User: How can a nanobody grip a mostly helical site that mixes charged, polar and greasy side chains? The target is muconolactone delta-isomerase from Kribbella sp. VKM Ac-2566.

Target: MKFLAVVSPRAGVGLAELAPLRRAEADYVWSHYVTGVVREFYHRTDKLGAVLILEIDDAQTGHRVLDGLPMLQAGLLTYELLSLAPFTLIADLFGDDAEAEA

Starting nanobody: DVQLVESGGGLVQAGGSLGLSCAASGTIPSNYTMGWYRQAPGKQREMVATSTSGVIAKYADSAKGRFTISRDNAKNTVYLQMNSLKPEDTAVYYCNYFAVIPGGRVLDYWGQGTQVTVSS

The two are predicted to dock like this:
Amino acid sequence: MKFLAVVSPRAGVGLAELAPLRRAEADYVWSHYVTGVVREFYHRTDKLGAVLILEIDDAQTGHRVLDGLPMLQAGLLTYELLSLAPFTLIADLFGDDAEAEA
Amino acid sequence: DVQLVESGGGLVQAGGSLGLSCAASGTIPSNYTMGWYRQAPGKQREMVATSTSGVIAKYADSAKGRFTISRDNAKNTVYLQMNSLKPEDTAVYYCNYFAVIPGGRVLDYWGQGTQVTVSS
């Protein structure tokens, strides 16, 4: 199953507070990319933050993985975890038009 | 599989100190979280302290300033030093090992637990 993690710094936390943990954070994200748990990783361009796409079985596993992030462990970040499903409206482009009109 | 060997626990007076140890053996990925959870009678199991791959640690509010988690990554062993113990710290303390390995497979192992009793 796919999940979206939106990761943000807590109030008052900026690049200076995050900098000492950048290597450890990158190592954690990369090691989970290698396992296939983290499928994509991005920085936000509109503000300080990150987005991860997770491939995991359930939200509990997602919380356990995210809680292990070094910057989260240090109390510097917060996150929102969103469950995702396929955008099923795309199937309307490939369905049988006769059945869809019936 | 992962096996966990817990040690420590016992009876201690309020204000006292106690150290717990837990060693993990078996297949150990590069990034894993180990930690301590506790369960008092009639309560849900709660996180006490966790650490991922190093000296960085997360603490429950009830543990901050009194408990210290540490790891020896060469031995895959996690320790919990508990200071200034209070009667409300009385619980069964469980070691936990958590990791996800290739294919998204979850490794989530628990120790048998050790009783910590803090007398007033």
């Amino acid at each position: 199953m796919k999940f979206l993690a939106v990761v943000s710094p807590r109030a008052g936390v900026g690049l200076a507070e995050l900098a000492p943990l950048r290597r450890a954070e990158a190592d954690y994200v990369w090691s989970h990319y290698v396992t296939g748990v983290v499928r994509e990783f991005y920085h936000r361009t509109d503000k300080l933050g990150a987005v991860l796409i997770l491939e995991i079985d359930d939200a509990q596993t997602g919380h356990r993985v995210l809680d292990g992030l070094p910057m989260l462990q240090a109390g510097l970040l917060t996150y929102e975890l969103l469950s995702l499903a396929p955008f099923t409206l795309i199937a309307d482009l490939f369905g049988d038009d006769a059945e869809a009109e019936a | 599989d992962v096996q966990l060997v817990e040690s420590g626990g016992g009876l201690v007076q309020a204000g006292g100190s106690l150290g717990l140890s837990c060693a993990a053996s078996g297949t150990i990925p590069s990034n894993y979280t180990m930690g301590w959870y506790r369960q008092a009678p009639g309560k849900q199991r709660e996180m006490v302290a966790t650490s991922t791959s190093g000296v960085i640690a997360k603490y429950a509010d009830s543990a901050k300033g009194r408990f210290t988690i540490s790891r020896d990554n060469a031995k895959n062993t996690v320790y919990l030093q508990m200071n200034s113990l209070k009667p409300e710290d009385t619980a069964v303390y469980y070691c936990n090992y958590f990791a996800v390995i290739p294919g998204g497979r979850v490794l989530d192992y628990w120790g048998q637990g050790t009783q910590v009793t803090v007398s007033s």

Reply: It must match both chemistry and shape. All structures and binding effects here are predictions, not measurements. Numbering is sequential along each chain, not by an antibody scheme. Swapped residues belong to the binder, and their contact partners to the target.

User: In CDR2, Lys58 forms a salt bridge with Asp67 and rests against Gln73; in CDR3, Ile101 grazes Thr35. Is swapping lysine 58 to tyrosine and isoleucine 101 to glycine likely to harm binding?

Reply: Yes, likely very harmful. No reliable bound arrangement emerges, so explanations for such results are guesses. Lost charge or a floppier loop could contribute.

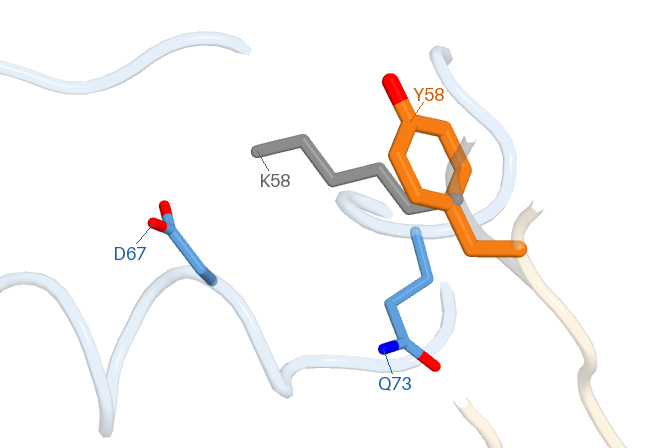
Lysine 58 to tyrosine near Asp67 and Gln73, with the old side chain gray, the new orange and target residues blue. Each close-up shows one of several predicted models, with close polar atoms joined by dashes; the text follows the consensus of the predictions, so the two can differ.

User: Asn31 in CDR1 hydrogen-bonds to Ser31; Ile56 in CDR2 lies against Leu21, Gln73 and Ala74. How do asparagine 31 to isoleucine and isoleucine 56 to glycine affect the bound state?

Reply: It is predicted to be greatly destabilised, perhaps because glycine leaves a hydrophobic patch uncovered.

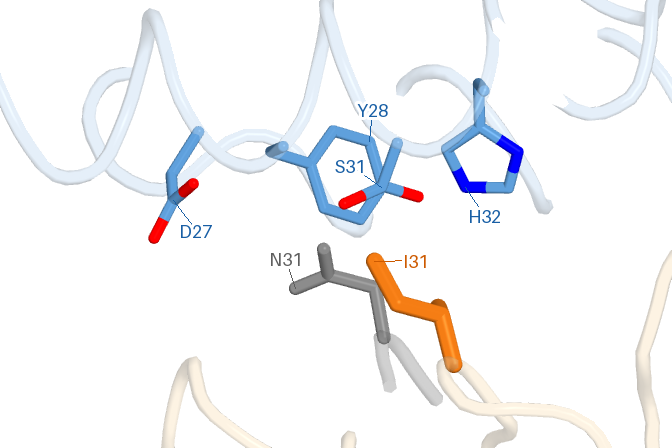
Asparagine 31 to isoleucine near target Tyr28 and Ser31.

User: Thr50 in CDR2 hydrogen-bonds to Gln73; Pro102 in CDR3 brushes Thr35. Do threonine 50 to tryptophan and proline 102 to leucine weaken or strengthen binding?

Reply: They sharply weaken predicted binding. Tryptophan may not fit where a small hydroxyl sits.

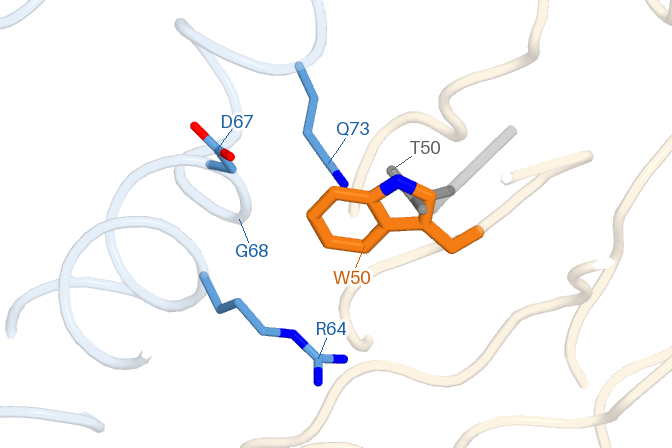
Threonine 50 to tryptophan near target Asp67 and Gln73.

User: Ala57 in CDR2 skims Gln73; Asn96 in CDR3 hydrogen-bonds to Arg64. Can alanine 57 to glycine with asparagine 96 to aspartate be regarded as beneficial?

Reply: Yes, the pair is predicted to help, and this becomes the working design. Asp96 forms a salt bridge with Arg64, while Gly57 still skims Gln73. Binder Val100 gains contact with His32, and binder Lys58 trades its Asp67 salt bridge for packing. Adding a complementary charge without extra bulk plausibly explains the gain, though neither swap is isolated.

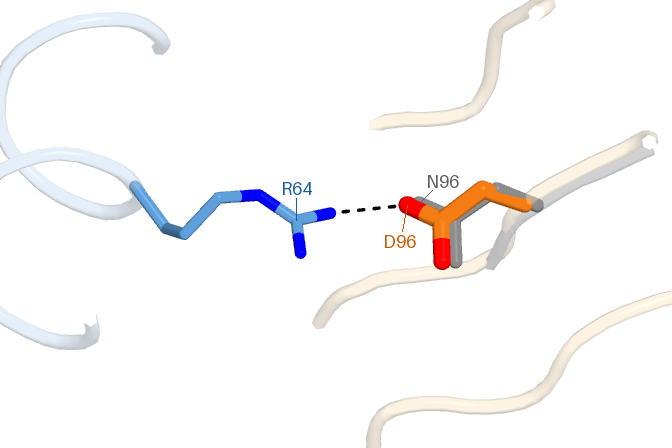
Asparagine 96 to aspartate beside target Arg64.

User: Val100 in CDR3 now touches His32 and Val37. Is valine 100 to phenylalanine, with glycine 57 to aspartate beside Gln73, likely to hurt?

Reply: Yes, likely severely, against the new working design. The complex becomes uncertain; the ring may be too large.

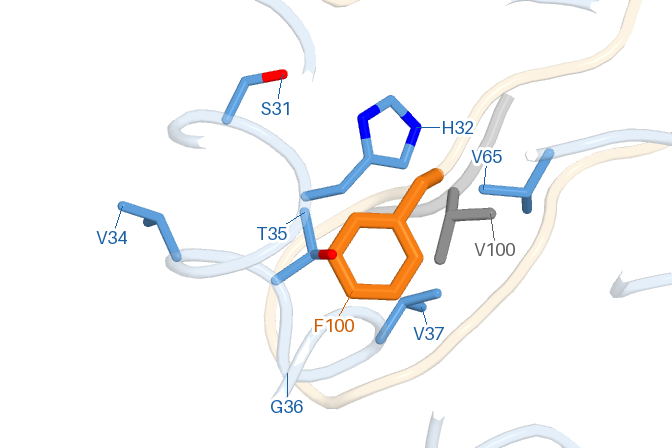
Valine 100 to phenylalanine, overlaid on the earlier pose, near target His32 and Val37.

User: Thr50 bonds to Gln73, and Gly104 in CDR3 shares a backbone hydrogen bond with Thr35. What do threonine 50 to glutamine and glycine 104 to glutamate do to the bound state?

Reply: They strongly destabilise it in the model. Glutamine may overreach, or glutamate may strain the loop.

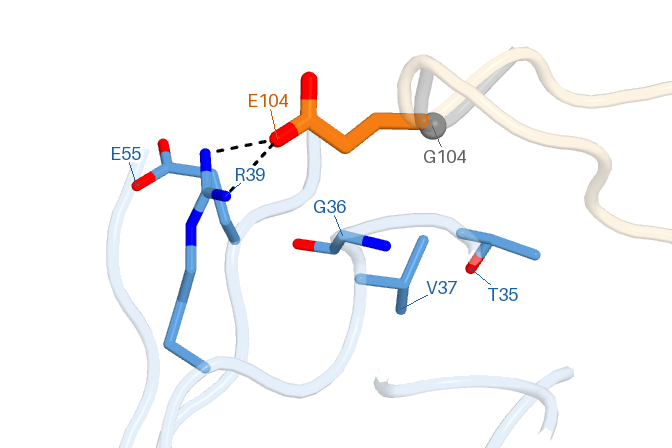
Glycine 104 to glutamate near target Thr35 and Arg39.

User: Thr52 in CDR2 nestles against Tyr28, hydrogen-bonds to the Gly68 backbone and uses its own backbone to bond with Gln73. Asp96 pairs with Arg64. Do threonine 52 to arginine and aspartate 96 to asparagine weaken or strengthen binding?

Reply: They greatly weaken computed binding. Arginine may crowd a snug spot, while asparagine gives up the charge pairing.

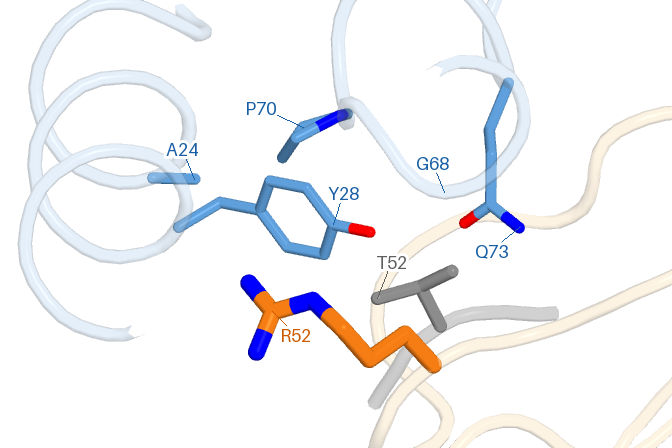
Threonine 52 to arginine near target Tyr28, Gly68 and Gln73.

User: Can aspartate 96 to tyrosine and glycine 104 to aspartate, at the Arg64 and Thr35 contacts, count as beneficial?

Reply: No, they are predicted to be highly detrimental. An acid elsewhere in the loop probably cannot replace the one facing Arg64.

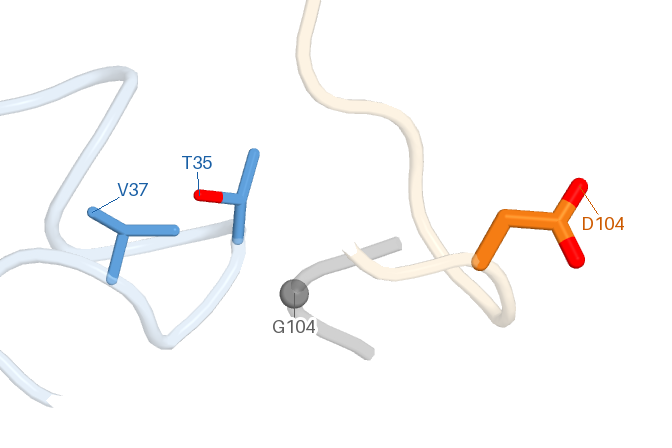
Glycine 104 to aspartate, overlaid on the earlier pose, near target Thr35 and Val37.

User: This round changes two hydrogen-bond partners of Gln73. Are threonine 50 to serine and threonine 52 to tyrosine likely to be harmful?

Reply: Yes, likely very harmful, with no dependable placement. Serine keeps a small hydroxyl, so tyrosine's bulk is the likelier suspect.

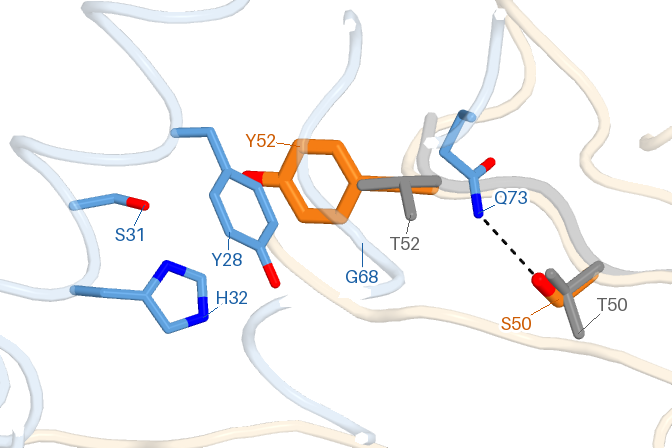
Threonine 52 to tyrosine and threonine 50 to serine near target Tyr28 and Gln73.

User: Ser51 and Gly57 in CDR2 hardly reach Gln73. How would you characterise serine 51 to leucine with glycine 57 to serine?

Reply: The modelled bound state is heavily destabilised. Such faint contacts do not explain it; loop shape might.

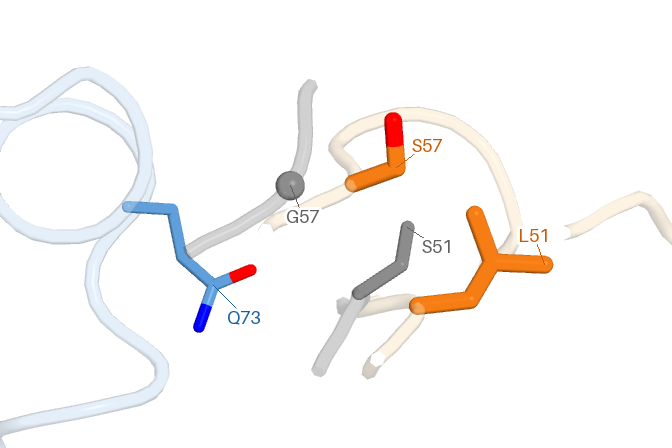
Glycine 57 to serine and serine 51 to leucine near target Gln73.

User: Thr52 meets Tyr28, Gly68 and Gln73, while Ile101 grazes Thr35. Do threonine 52 to histidine and isoleucine 101 to glycine weaken or strengthen binding?

Reply: Expected binding is far weaker. A ring may be unable to reproduce threonine's close hydrogen bonding.

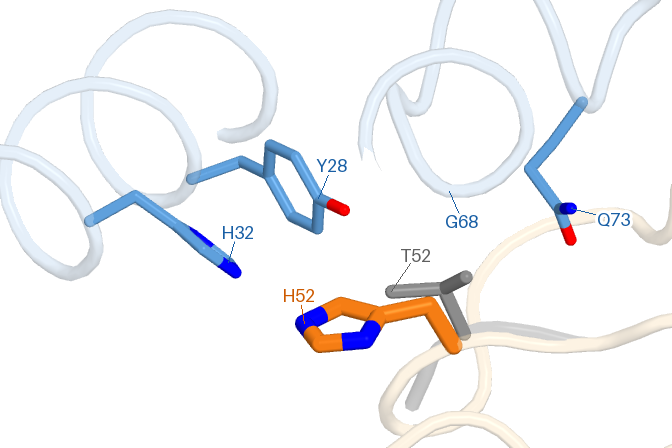
Threonine 52 to histidine near target Tyr28 and Gly68.

User: Asn31 bonds to Ser31, and Pro102 brushes Thr35. Can asparagine 31 to methionine with proline 102 to serine be considered beneficial?

Reply: Yes, predicted binding improves, and both swaps join the working design. Met31 loses the hydrogen bond but lies against Tyr28 as well as Ser31. Ser102 only brushes Thr35, and binder Val100 loses its His32 contact. Flexible methionine settling on an aromatic ring may be the advantage, although serine could contribute.

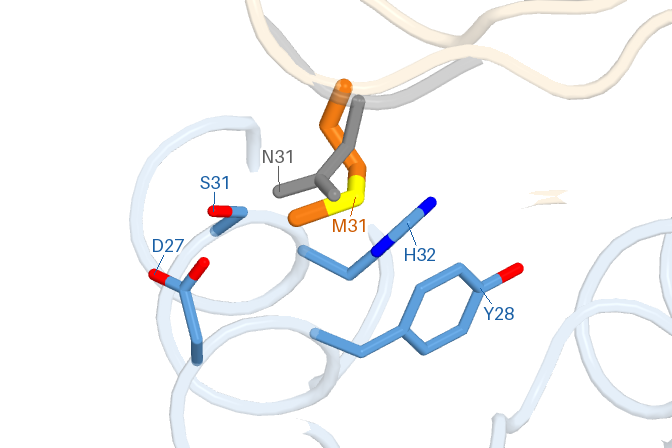
Asparagine 31 to methionine near target Tyr28 and Ser31.

User: Asp96 pairs with Arg64; Phe98 in CDR3 presses against Arg64 and Val65. Are aspartate 96 to threonine and phenylalanine 98 to tyrosine likely to harm this design?

Reply: Yes, likely by a wide margin. The charge is gone, and tyrosine's hydroxyl may be costly to bury.

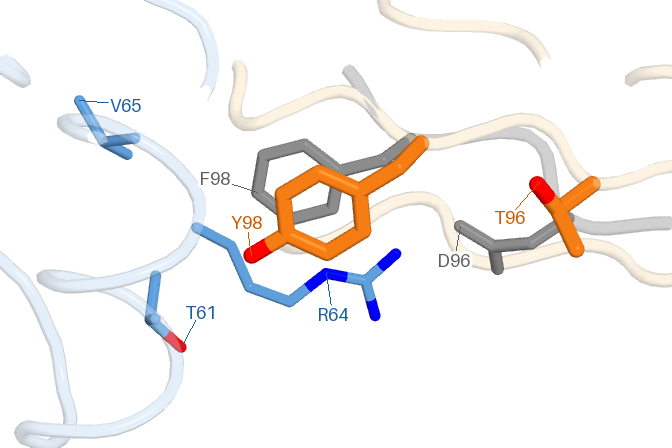
Phenylalanine 98 to tyrosine and aspartate 96 to threonine near target Arg64 and Val65.

User: With Met31 on Tyr28 and Ser31, and Asp96 on Arg64, how do methionine 31 to isoleucine and aspartate 96 to asparagine affect the bound state?

Reply: It is destabilised in the prediction, though less drastically. Ile31 touches only Tyr28, and Asn96 makes a hydrogen bond in place of the salt bridge. Binder Lys58 regains its Asp67 bridge, while binder Gly104 loses its Thr35 bond. This supports a role for charge at 96 without isolating it.

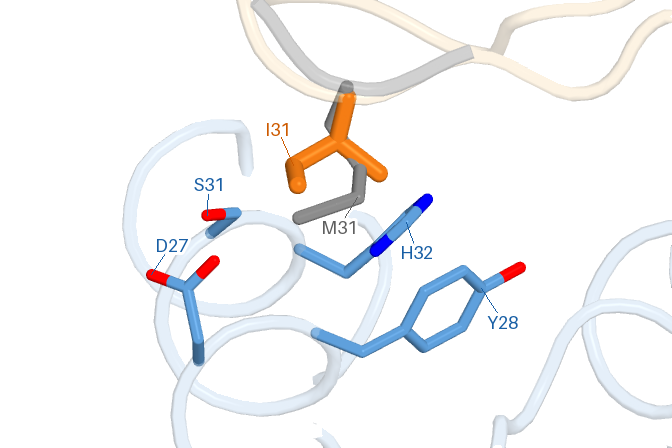
Methionine 31 to isoleucine near target Tyr28 and Ser31.

User: Thr52 still bonds to Gly68 and Gln73, and Ile101 grazes Thr35. Do threonine 52 to leucine and isoleucine 101 to asparagine weaken or strengthen binding?

Reply: They drastically weaken modelled binding, possibly because leucine has no hydroxyl to offer the target backbone.

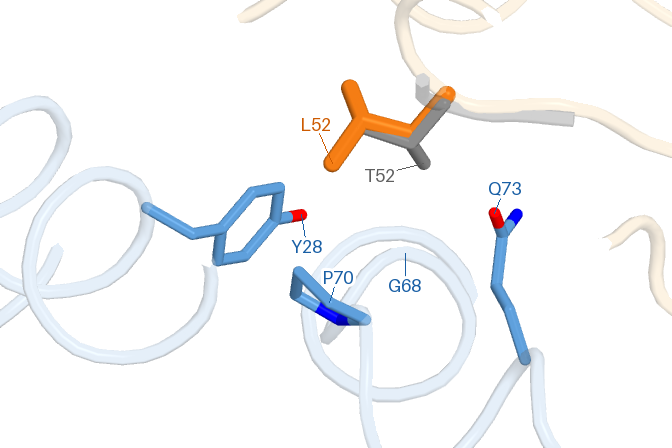
Threonine 52 to leucine near target Tyr28 and Gly68.

User: Gly57 skims Gln73, and Phe98 covers Arg64 and Val65. Is glycine 57 to threonine with phenylalanine 98 to tryptophan beneficial for engagement?

Reply: No, it is computed to be very detrimental. Either position may lack room for extra bulk.

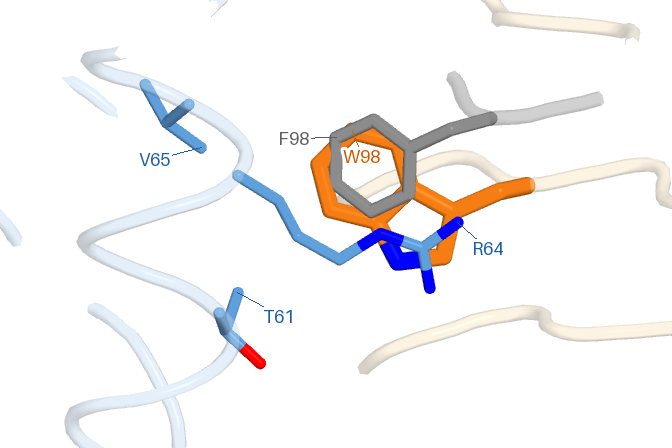
Phenylalanine 98 to tryptophan near target Arg64 and Val65.

User: Thr33 in CDR1 lightly touches Gly68, as Gly57 does Gln73. Are threonine 33 to asparagine and glycine 57 to threonine likely to hurt?

Reply: Yes, likely a great deal. These marginal contacts offer no clear reason.

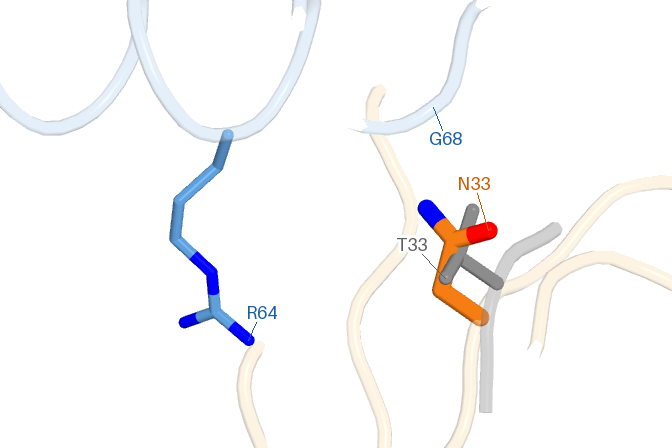
Threonine 33 to asparagine near target Arg64 and Gly68.

User: Phe98 leans on Arg64 and Val65, with Ile101 just reaching Thr35. What is the impact of phenylalanine 98 to glutamate and isoleucine 101 to leucine?

Reply: The predicted complex is severely destabilised. Even beside arginine, an acid may not make up for lost aromatic packing.

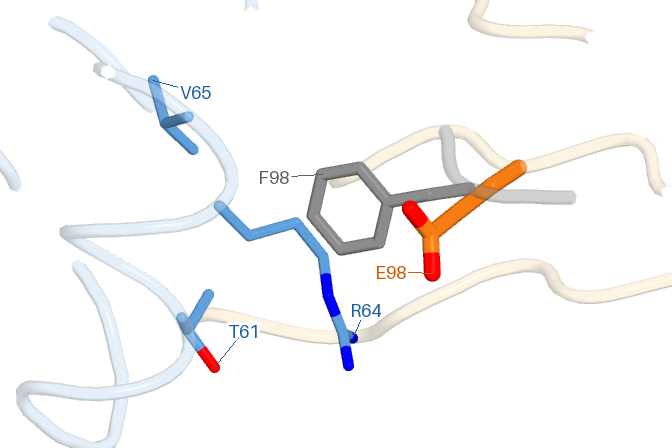
Phenylalanine 98 to glutamate near target Arg64 and Val65.

User: Do serine 51 to glycine, at the fringe of Gln73, and phenylalanine 98 to leucine, over Arg64 and Val65, weaken or strengthen binding?

Reply: They greatly weaken predicted binding. Leucine may miss the ring's flat contact, or glycine may loosen CDR2.

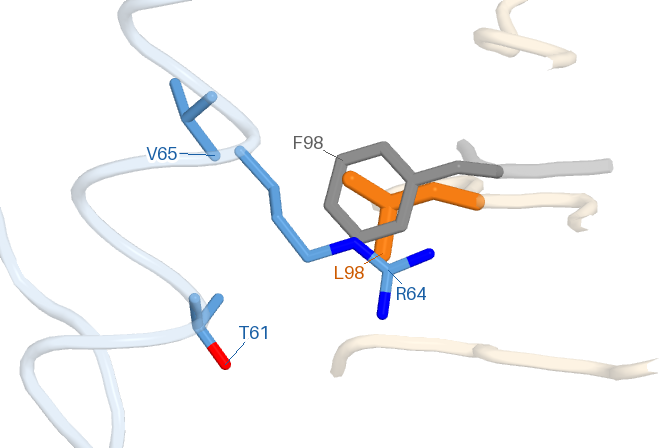
Phenylalanine 98 to leucine near target Arg64 and Val65.

User: Which design ranks highest overall?

Reply: The one carrying Met31, Gly57, Asp96 and Ser102. Its predicted binding is far better than the start's, with moderate confidence in the interface.

Final nanobody: DVQLVESGGGLVQAGGSLGLSCAASGTIPSMYTMGWYRQAPGKQREMVATSTSGVIGKYADSAKGRFTISRDNAKNTVYLQMNSLKPEDTAVYYCDYFAVISGGRVLDYWGQGTQVTVSS

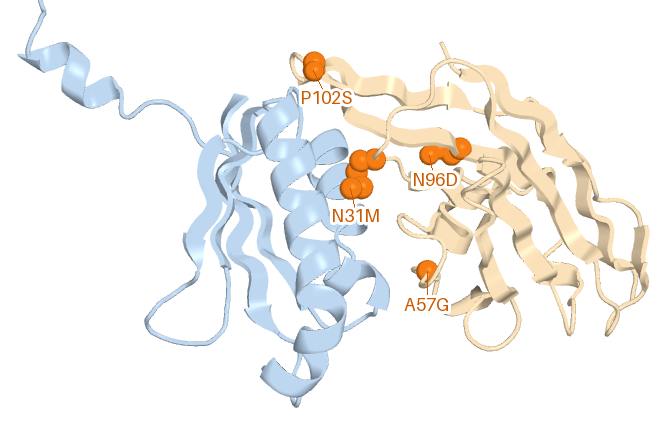
The final complex, target pale blue and binder pale orange, with side chains changed from the start as orange spheres.

User: What does this target want from a binder?

Reply: The predictions favor surrounding target Arg64 with the binder's acidic Asp96 and Asp108, a hydrogen bond from framework Tyr37, and the plain ring of Phe98, which also covers Val65. Around target Gly68 and Gln73, they favor small hydroxyl-bearing threonines at binder positions 50 and 52.

Nonpolar packing comes from binder Met31 on Tyr28, Ile56 on Leu21, Pro70 and Ala74, and Val100 on Val37. Binder Lys58 lies along Asp67, Leu72 and Gln73, while the backbones of binder Gly103 and Gly104 bond to Thr35.

The predictions argue against enlarging binder positions 52 or 57, neutralising Asp96, replacing Phe98, stripping away Ile56's side chain or putting an acid at 104. Every swap comes paired with another, so these preferences for single positions remain inferences.